Mutations in a minibinder against a Streptomyces AMIN-like domain-containing protein

Target, an AMIN-like domain-containing protein from Streptomyces (possibly a single domain of it): MADAPRDASRKAGEGRGADVTELAALTEVRVGVHDTYDRVVLDFEGGAPAYTAEYVEALHQDGSGQVVPVEGEHRIMIVLDRARPEHPDREFDPGPRATTTSTVRGLELVSYFEGSTRFGIGVDTRRGDGRPGFRVTAGEDKLIVDIAHEAAGRTG

Starting binder, 87 residues: QKLVVTLEKTDDPNRTRVTVSFGDKSVTIIFGRNGVVSVVPNDPDIVARQEAPNKVEVDIADYTVLVTVTLDEEGDFEVSPRYRRRQ

In silico complex, binder last:
Amino acid sequence: MADAPRDASRKAGEGRGADVTELAALTEVRVGVHDTYDRVVLDFEGGAPAYTAEYVEALHQDGSGQVVPVEGEHRIMIVLDRARPEHPDREFDPGPRATTTSTVRGLELVSYFEGSTRFGIGVDTRRGDGRPGFRVTAGEDKLIVDIAHEAAGRTG
Amino acid sequence: QKLVVTLEKTDDPNRTRVTVSFGDKSVTIIFGRNGVVSVVPNDPDIVARQEAPNKVEVDIADYTVLVTVTLDEEGDFEVSPRYRRRQ
């Protein structure tokens, strides 16, 4: 469905399941603009991993704890279980100069540490007092993150 | 100054606009469903090279940016930008 997501609360999913122990590889990040939401797609080899996604006050790297800056008034952290980035080196950096759309302001590969990958999405809202709703849909080899253009309901 | 890649809808649903900018320098690329339609830089120092129907490589400031545009399962445009520092 094309309706904008309304719920800004934490999301979690099992993806390919716990019995797949091999690391998935995050191979691509794609961004699209829809009428009422922006779509961020994370593509994988080895199946879509288990994940959590939630708004956070800062994007902390796993292990070091260092904060990774990202553009936007709010930020969603996505933690990918048993997944690694496939990008060949840090010299060909796919962010922090992330794609700007109507809501998404930045994309960051936050960290890889001991089988866990953290990915960050920076977003703005028009009002500054509300977080856009978002949803996560798992495909066979991808995670789709849709982020509303308008802020979520008043309670949040 | 920051390197920014922006994806925007156009009035034509069969086309999308990707802008690659650094400061006041920019290139506007229009992609159609069959590939690049136009590439319009605002500065002669910007070099854009069509690498494939759906891929444009842009040299801008100290960066080379590869812009790839694909269609999702619903036929909507998606962009995958990558960049590196020029040597």

The site comprised the target strand from T27 to V33, the loop residues H34 and D35, the nearby R39, V41 and K142, and a second stretch from D89 to T101. The starting binder formed backbone hydrogen bonds from V5 and L7 to target T100, from V79 to target V31, and from Y83 to target D93, with salt bridges around them. All structures and effects were computed by comparing predicted interfaces, and none was measured. Each mutant was made from, and compared with, the best design at that point, called the parent sequence.

What K2A, L3D and S80R together did to predicted binding was weaken it. Binder position 2 lost its salt bridge with target E71, and position 3 lost a faint contact with target R97. Binder R80 formed a salt bridge with target E28 and lay against R30, but gave up the serine's hydrogen bond to the V29 backbone. The decline could not be assigned to any one mutation, and none was kept.

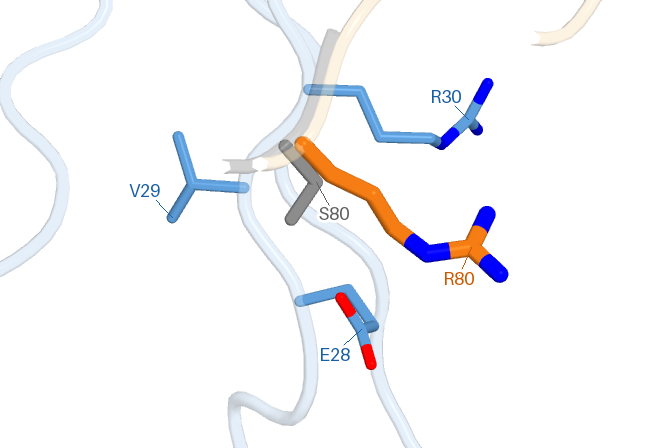
S80R near target E28, V29 and R30, with the old side chain in gray, the new one in orange and target residues in blue. Throughout, dashed lines are the polar contacts of just the one model drawn; a bond that most other predictions lack is treated as absent in the text.

With L7K, predicted binding weakened greatly. L7, in the binder's first strand, had rested against target G32 and V33 and made a backbone hydrogen bond with T100. The lysine formed a salt bridge with target D35, but in a different pose that lacked the T100 bond. A charged side chain was probably a poor substitute for leucine on this nonpolar patch.

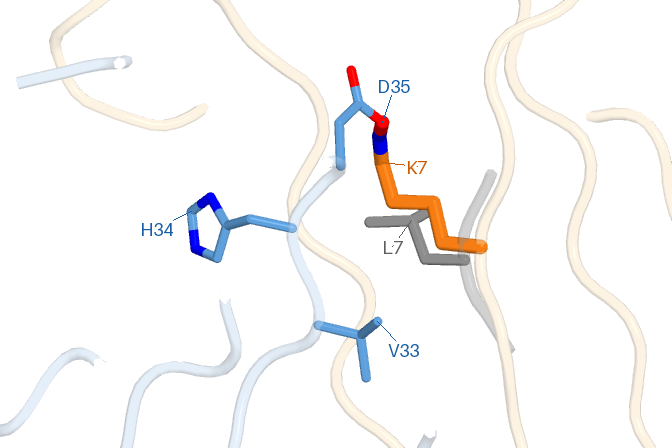
L7K near target V33, H34 and D35, with the old binder superimposed on the new pose.

When D72R was examined, predicted binding was diminished. Binder D72, in the seventh strand, had formed a salt bridge with target R39. The arginine instead placed a positive charge near target R39 and K142, and the neighbouring bridge from binder E73 to K142 disappeared. Loss of the charge pairs, compounded by repulsion, was the likely cause.

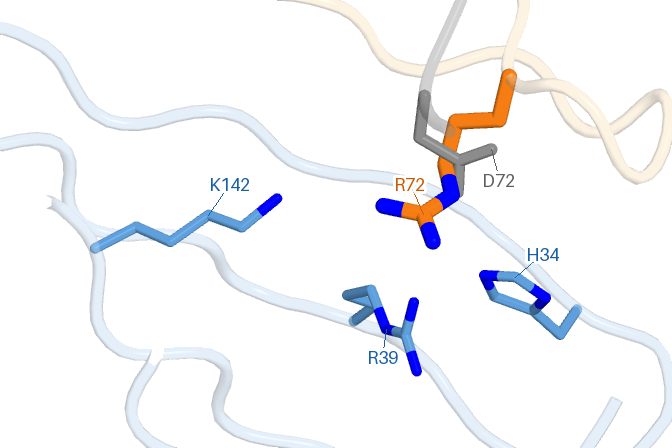
D72R beside target H34, R39 and K142.

The interface after V79P was predicted to be far less stable, and the binder could no longer be placed reliably. V79, in the binder's eighth strand, had been hydrogen-bonded backbone to backbone with target V31. Proline has no amide hydrogen and fits poorly within a strand, so it probably disrupted this pairing.

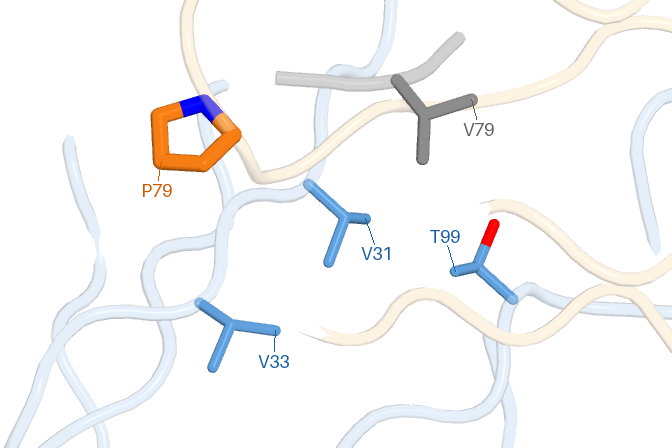
V79P near target V31, V33 and T99, with the mutant superimposed on the parent's pose.

The predicted affinity of the L7E mutant came out far behind that of the parent sequence. The glutamate retained the backbone bond to target T100 and the contact with V33, but no longer touched G32, and binder Y83 lost contact with target R97. Since both charges had fared badly at position 7, the leucine's hydrophobic character appeared to matter.

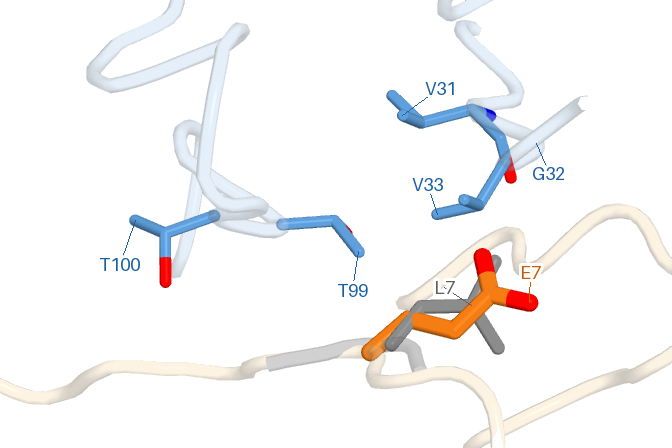
L7E among target V31, G32, V33, T99 and T100.

As for D72F, this mutant was predicted to bind more loosely. The ring lay against target H34, but the salt bridge to R39 was gone, as were the bridges from binder E73 to target K142 and from binder K2 to target E71. Even an uncharged replacement was thus unfavorable, suggesting that the aspartate's negative charge was useful in itself.

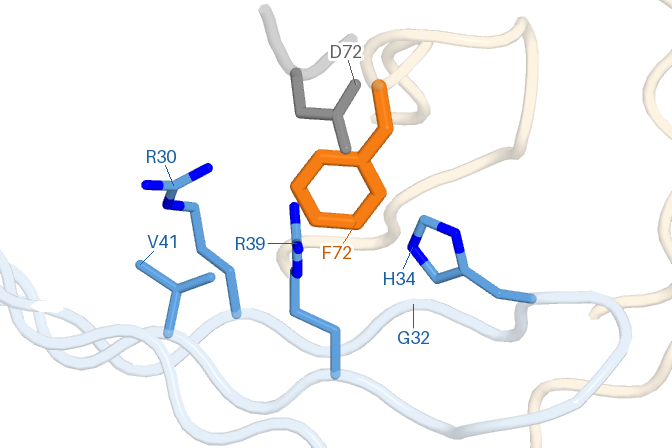
D72F near target R30, G32, H34, R39 and V41.

What V5A did to predicted binding was leave it about as it was. The backbone of V5, in the binder's first strand, had bonded to target T100, whereas the alanine only grazed target P96, R97 and A98. The contacts did not explain why losing that bond cost so little. The parent sequence was retained.

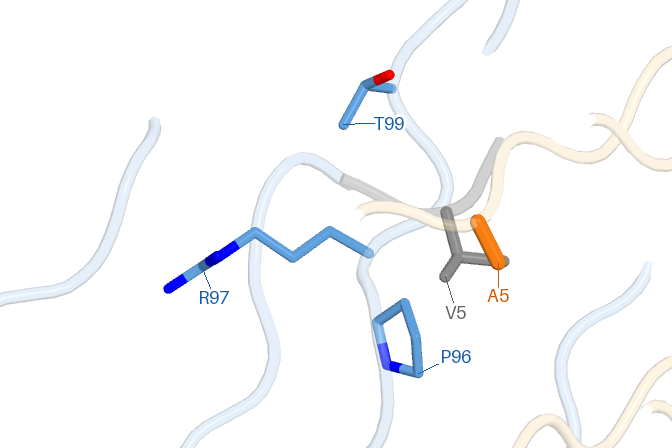
V5A beside target P96, R97 and T99.

With Y63K, predicted binding weakened sharply, and no dependable binding arrangement emerged. Y63, in the binder's seventh strand, had made no consistent contact with the target, so the contacts offered no explanation. The aromatic ring may have supported the binder's own fold.

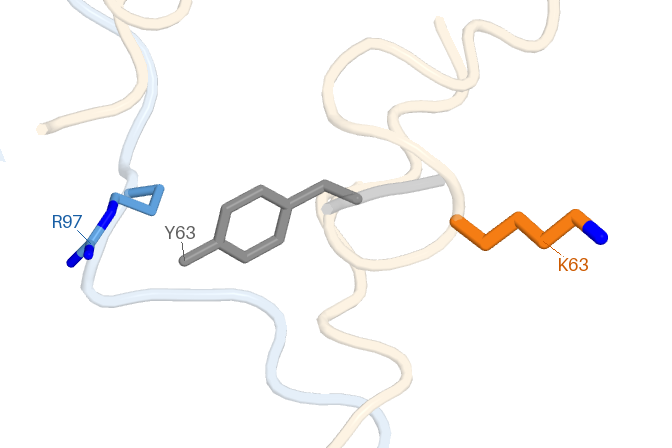
Y63K near target R97, with the mutant superimposed on the parent's pose.

E78W was examined next, and predicted binding was greatly diminished by it. E78, in the binder's eighth strand, had touched target R30 and V31 and formed a salt bridge with R30. Tryptophan gave up that bridge and spread further, over target G32, R39 and V41. The bridges from binder E73 to target K142 and from binder R82 to target E28 were also lost, suggesting that the large ring disturbed the surrounding fit.

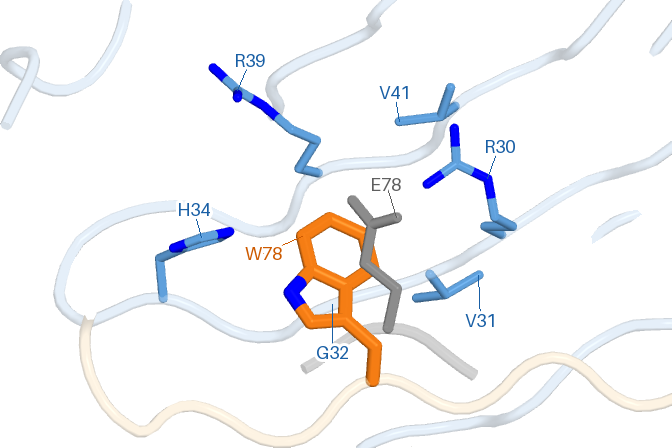
E78W among target R30, V31, G32, H34, R39 and V41.

The modelled interface after R84L was about as stable as before. R84, in the binder's ninth strand, had leaned against target F92, while the leucine made no lasting contact. That contact apparently contributed little, and the mutation was not carried forward.

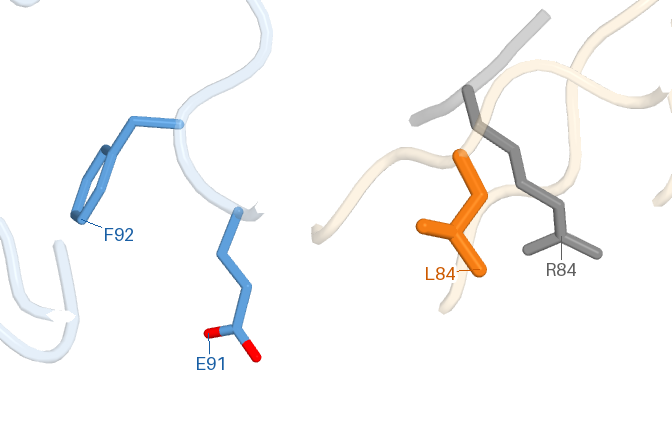
R84L beside target E91 and F92.

The predicted affinity of the K9N mutant came out roughly even with that of the parent sequence. K9, in a binder loop, had lain along target V33, H34 and D35 and formed a salt bridge with D35. Asparagine kept only the V33 contact, and binder R82 and R84 lost contact with target F92. The bridge seemed dispensable, perhaps because exposed charge pairs compete with water. K9 stayed in place.

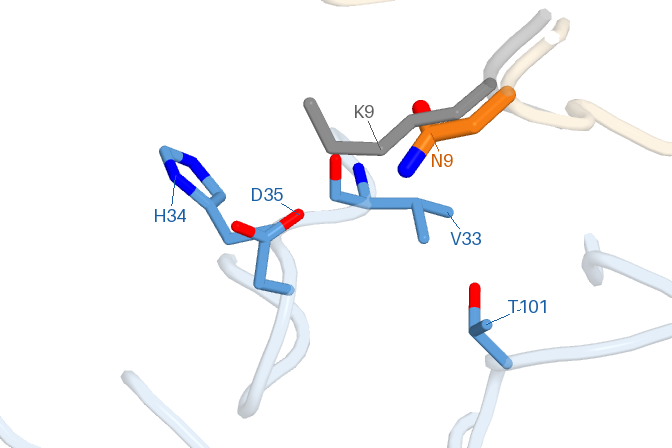
K9N near target V33, H34, D35 and T101.

A mutant combining K2L, V79I and S80A was predicted to bind more tightly, and it became the parent sequence. Binder L2 lost the salt bridge with target E71 but still touched that residue and, along with binder V4, reached target A98. Binder I79 preserved the backbone bond to target V31, as expected of another strand-favoring side chain. Binder A80 stayed against target E28 without the serine's hydrogen bonds to E28 and V29. All three mutations increased hydrophobicity, but this comparison did not separate their effects.

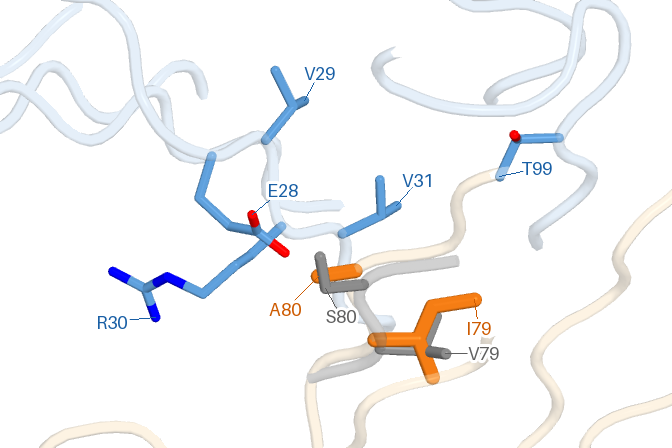
V79I and S80A near target E28, V29, R30, V31 and T99.

What E78R did to predicted binding was weaken it severely. The arginine covered the same target residues as tryptophan had, but replaced the salt bridge to R30 with a like charge close to R30 and R39. Binder E73 again lost its bridge to target K142. Both repulsion and side-chain length may have counted against it.

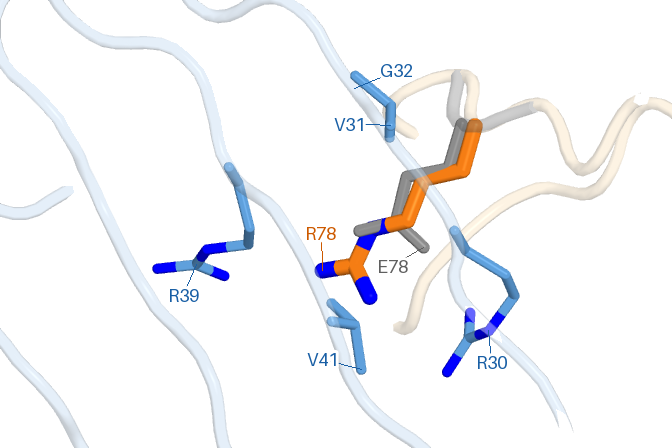
E78R among target R30, V31, G32, R39 and V41.

With Y83H, predicted binding improved, and the mutation was carried forward. Y83, in the binder's ninth strand, had made a backbone bond to target D93 and touched R97. The histidine kept the D93 bond, added hydrogen bonds to the backbone of target P94 and G95, and nestled against D93, G95 and P96. The smaller polar ring plausibly suited this loop's exposed backbone. The binder's first strand also shifted: V5 and L7 gained backbone bonds to target T99, while L2 and V4 left A98.

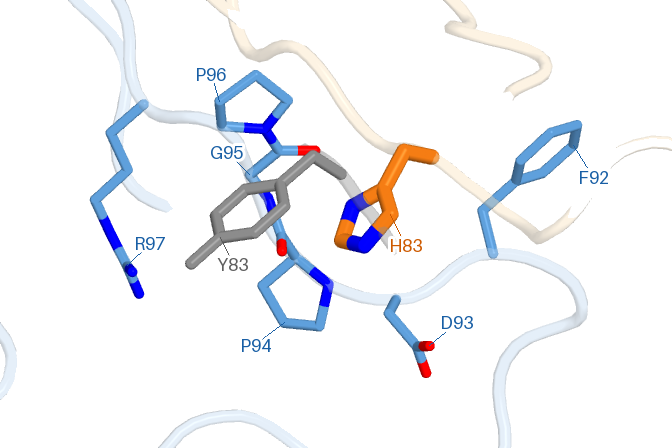
Y83H beside the target loop of F92, D93, P94, G95, P96 and R97.

When the reversion A80S was examined, predicted binding was greatly diminished. Binder A80 had sat against target E28 and R30. Serine regained a hydrogen bond to E28 but lost the R30 contact, and binder K9 lost contact with target D35. This isolated a preference for alanine in the current parent sequence. The hydroxyl may have been costly to bury, although the modest contact changes did not account for so large an effect.

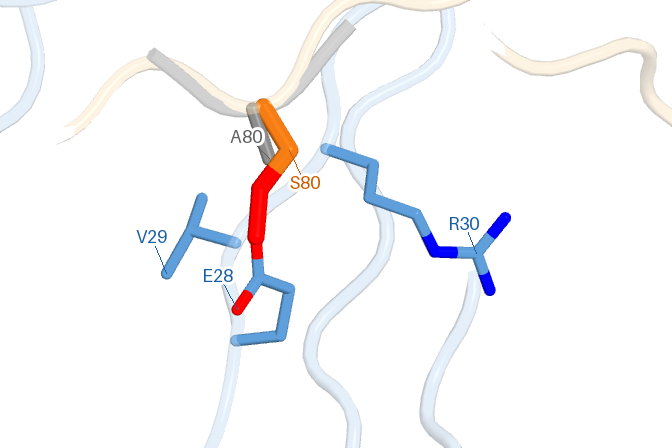
A80S beside target E28, V29 and R30.

The modelled interface after E78L was more stable, and this mutant became the parent sequence. Leucine gave up the salt bridge to target R30 but fitted against R30, V31, R39 and V41, and binder T70 gained a hydrogen bond to R30. Unlike tryptophan and arginine, it did not extend onto target G32. The valines and the aliphatic parts of the arginines seemingly formed a patch suited to a medium-sized hydrophobic side chain.

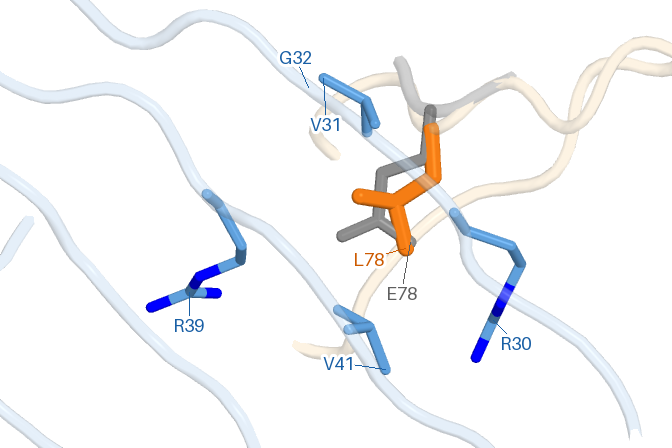
E78L among target R30, V31, G32, R39 and V41.

The predicted affinity of the R84K mutant came out about level with that of the parent sequence. By this stage binder R84 touched target E91 and F92 and formed a salt bridge with E91. Lysine, also long and positive, reproduced these contacts, which probably explained the tie. R84 was retained.

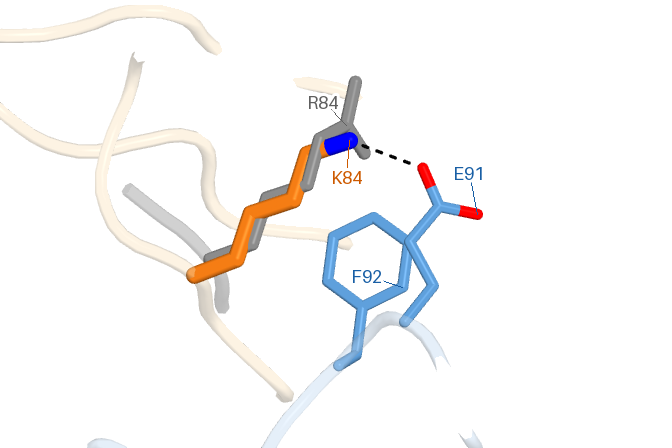
R84K beside target E91 and F92.

As for R82Y, the mutant was predicted to bind more loosely. R82, in the binder's ninth strand, had formed a salt bridge with target E28 and rested against F92 and D93. Tyrosine reached target H87 and R90 but offered E28 only a hydrogen bond, and binder H83 lost its bond to the target P94 backbone. The added contacts apparently did not make up for these losses.

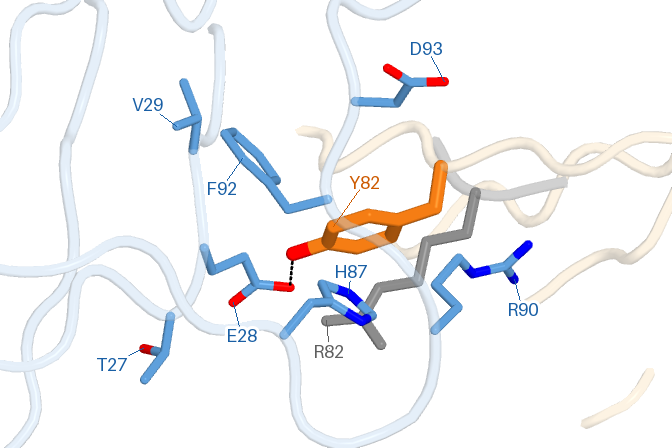
R82Y near target T27, E28, V29, H87, R90, F92 and D93.

The best design overall carried K2L, E78L, V79I, S80A and Y83H. It was predicted to bind far better than the starting binder, and its interface was modelled with confidence.

Final binder: QLLVVTLEKTDDPNRTRVTVSFGDKSVTIIFGRNGVVSVVPNDPDIVARQEAPNKVEVDIADYTVLVTVTLDEEGDFLIAPRHRRRQ

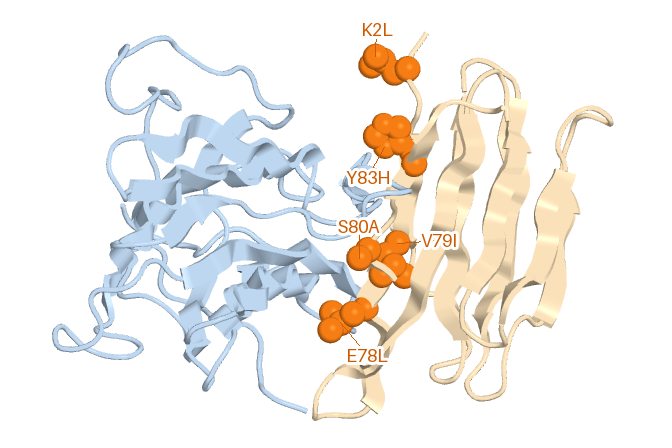
The whole final complex, with the target in pale blue, the binder in pale orange and the side chains that differ from the start as orange spheres.

Overall, the predictions favored a binder that paired its strands with the target backbone at V31 and T99 and covered the adjacent nonpolar surface. They favored leucine at binder position 7 against target V31 to V33, leucine at 78 against target R30, V31, R39 and V41, and a strand-forming residue such as isoleucine or valine at 79. Alanine was preferred to serine at 80, between target E28 and R30, and histidine to tyrosine at 83, along the target loop from D93 to P96. The charges worth keeping were binder D72 opposite target R39 and binder R82 opposite target E28, while binder positions 5, 9 and 84 tolerated the substitutions tried.

The predictions disfavored either charge at binder position 7, proline in the paired strand, a very bulky side chain at 78, and positive charge facing target R30, R39 and K142. They also favored keeping binder Y63, although it made no consistent contact with the target.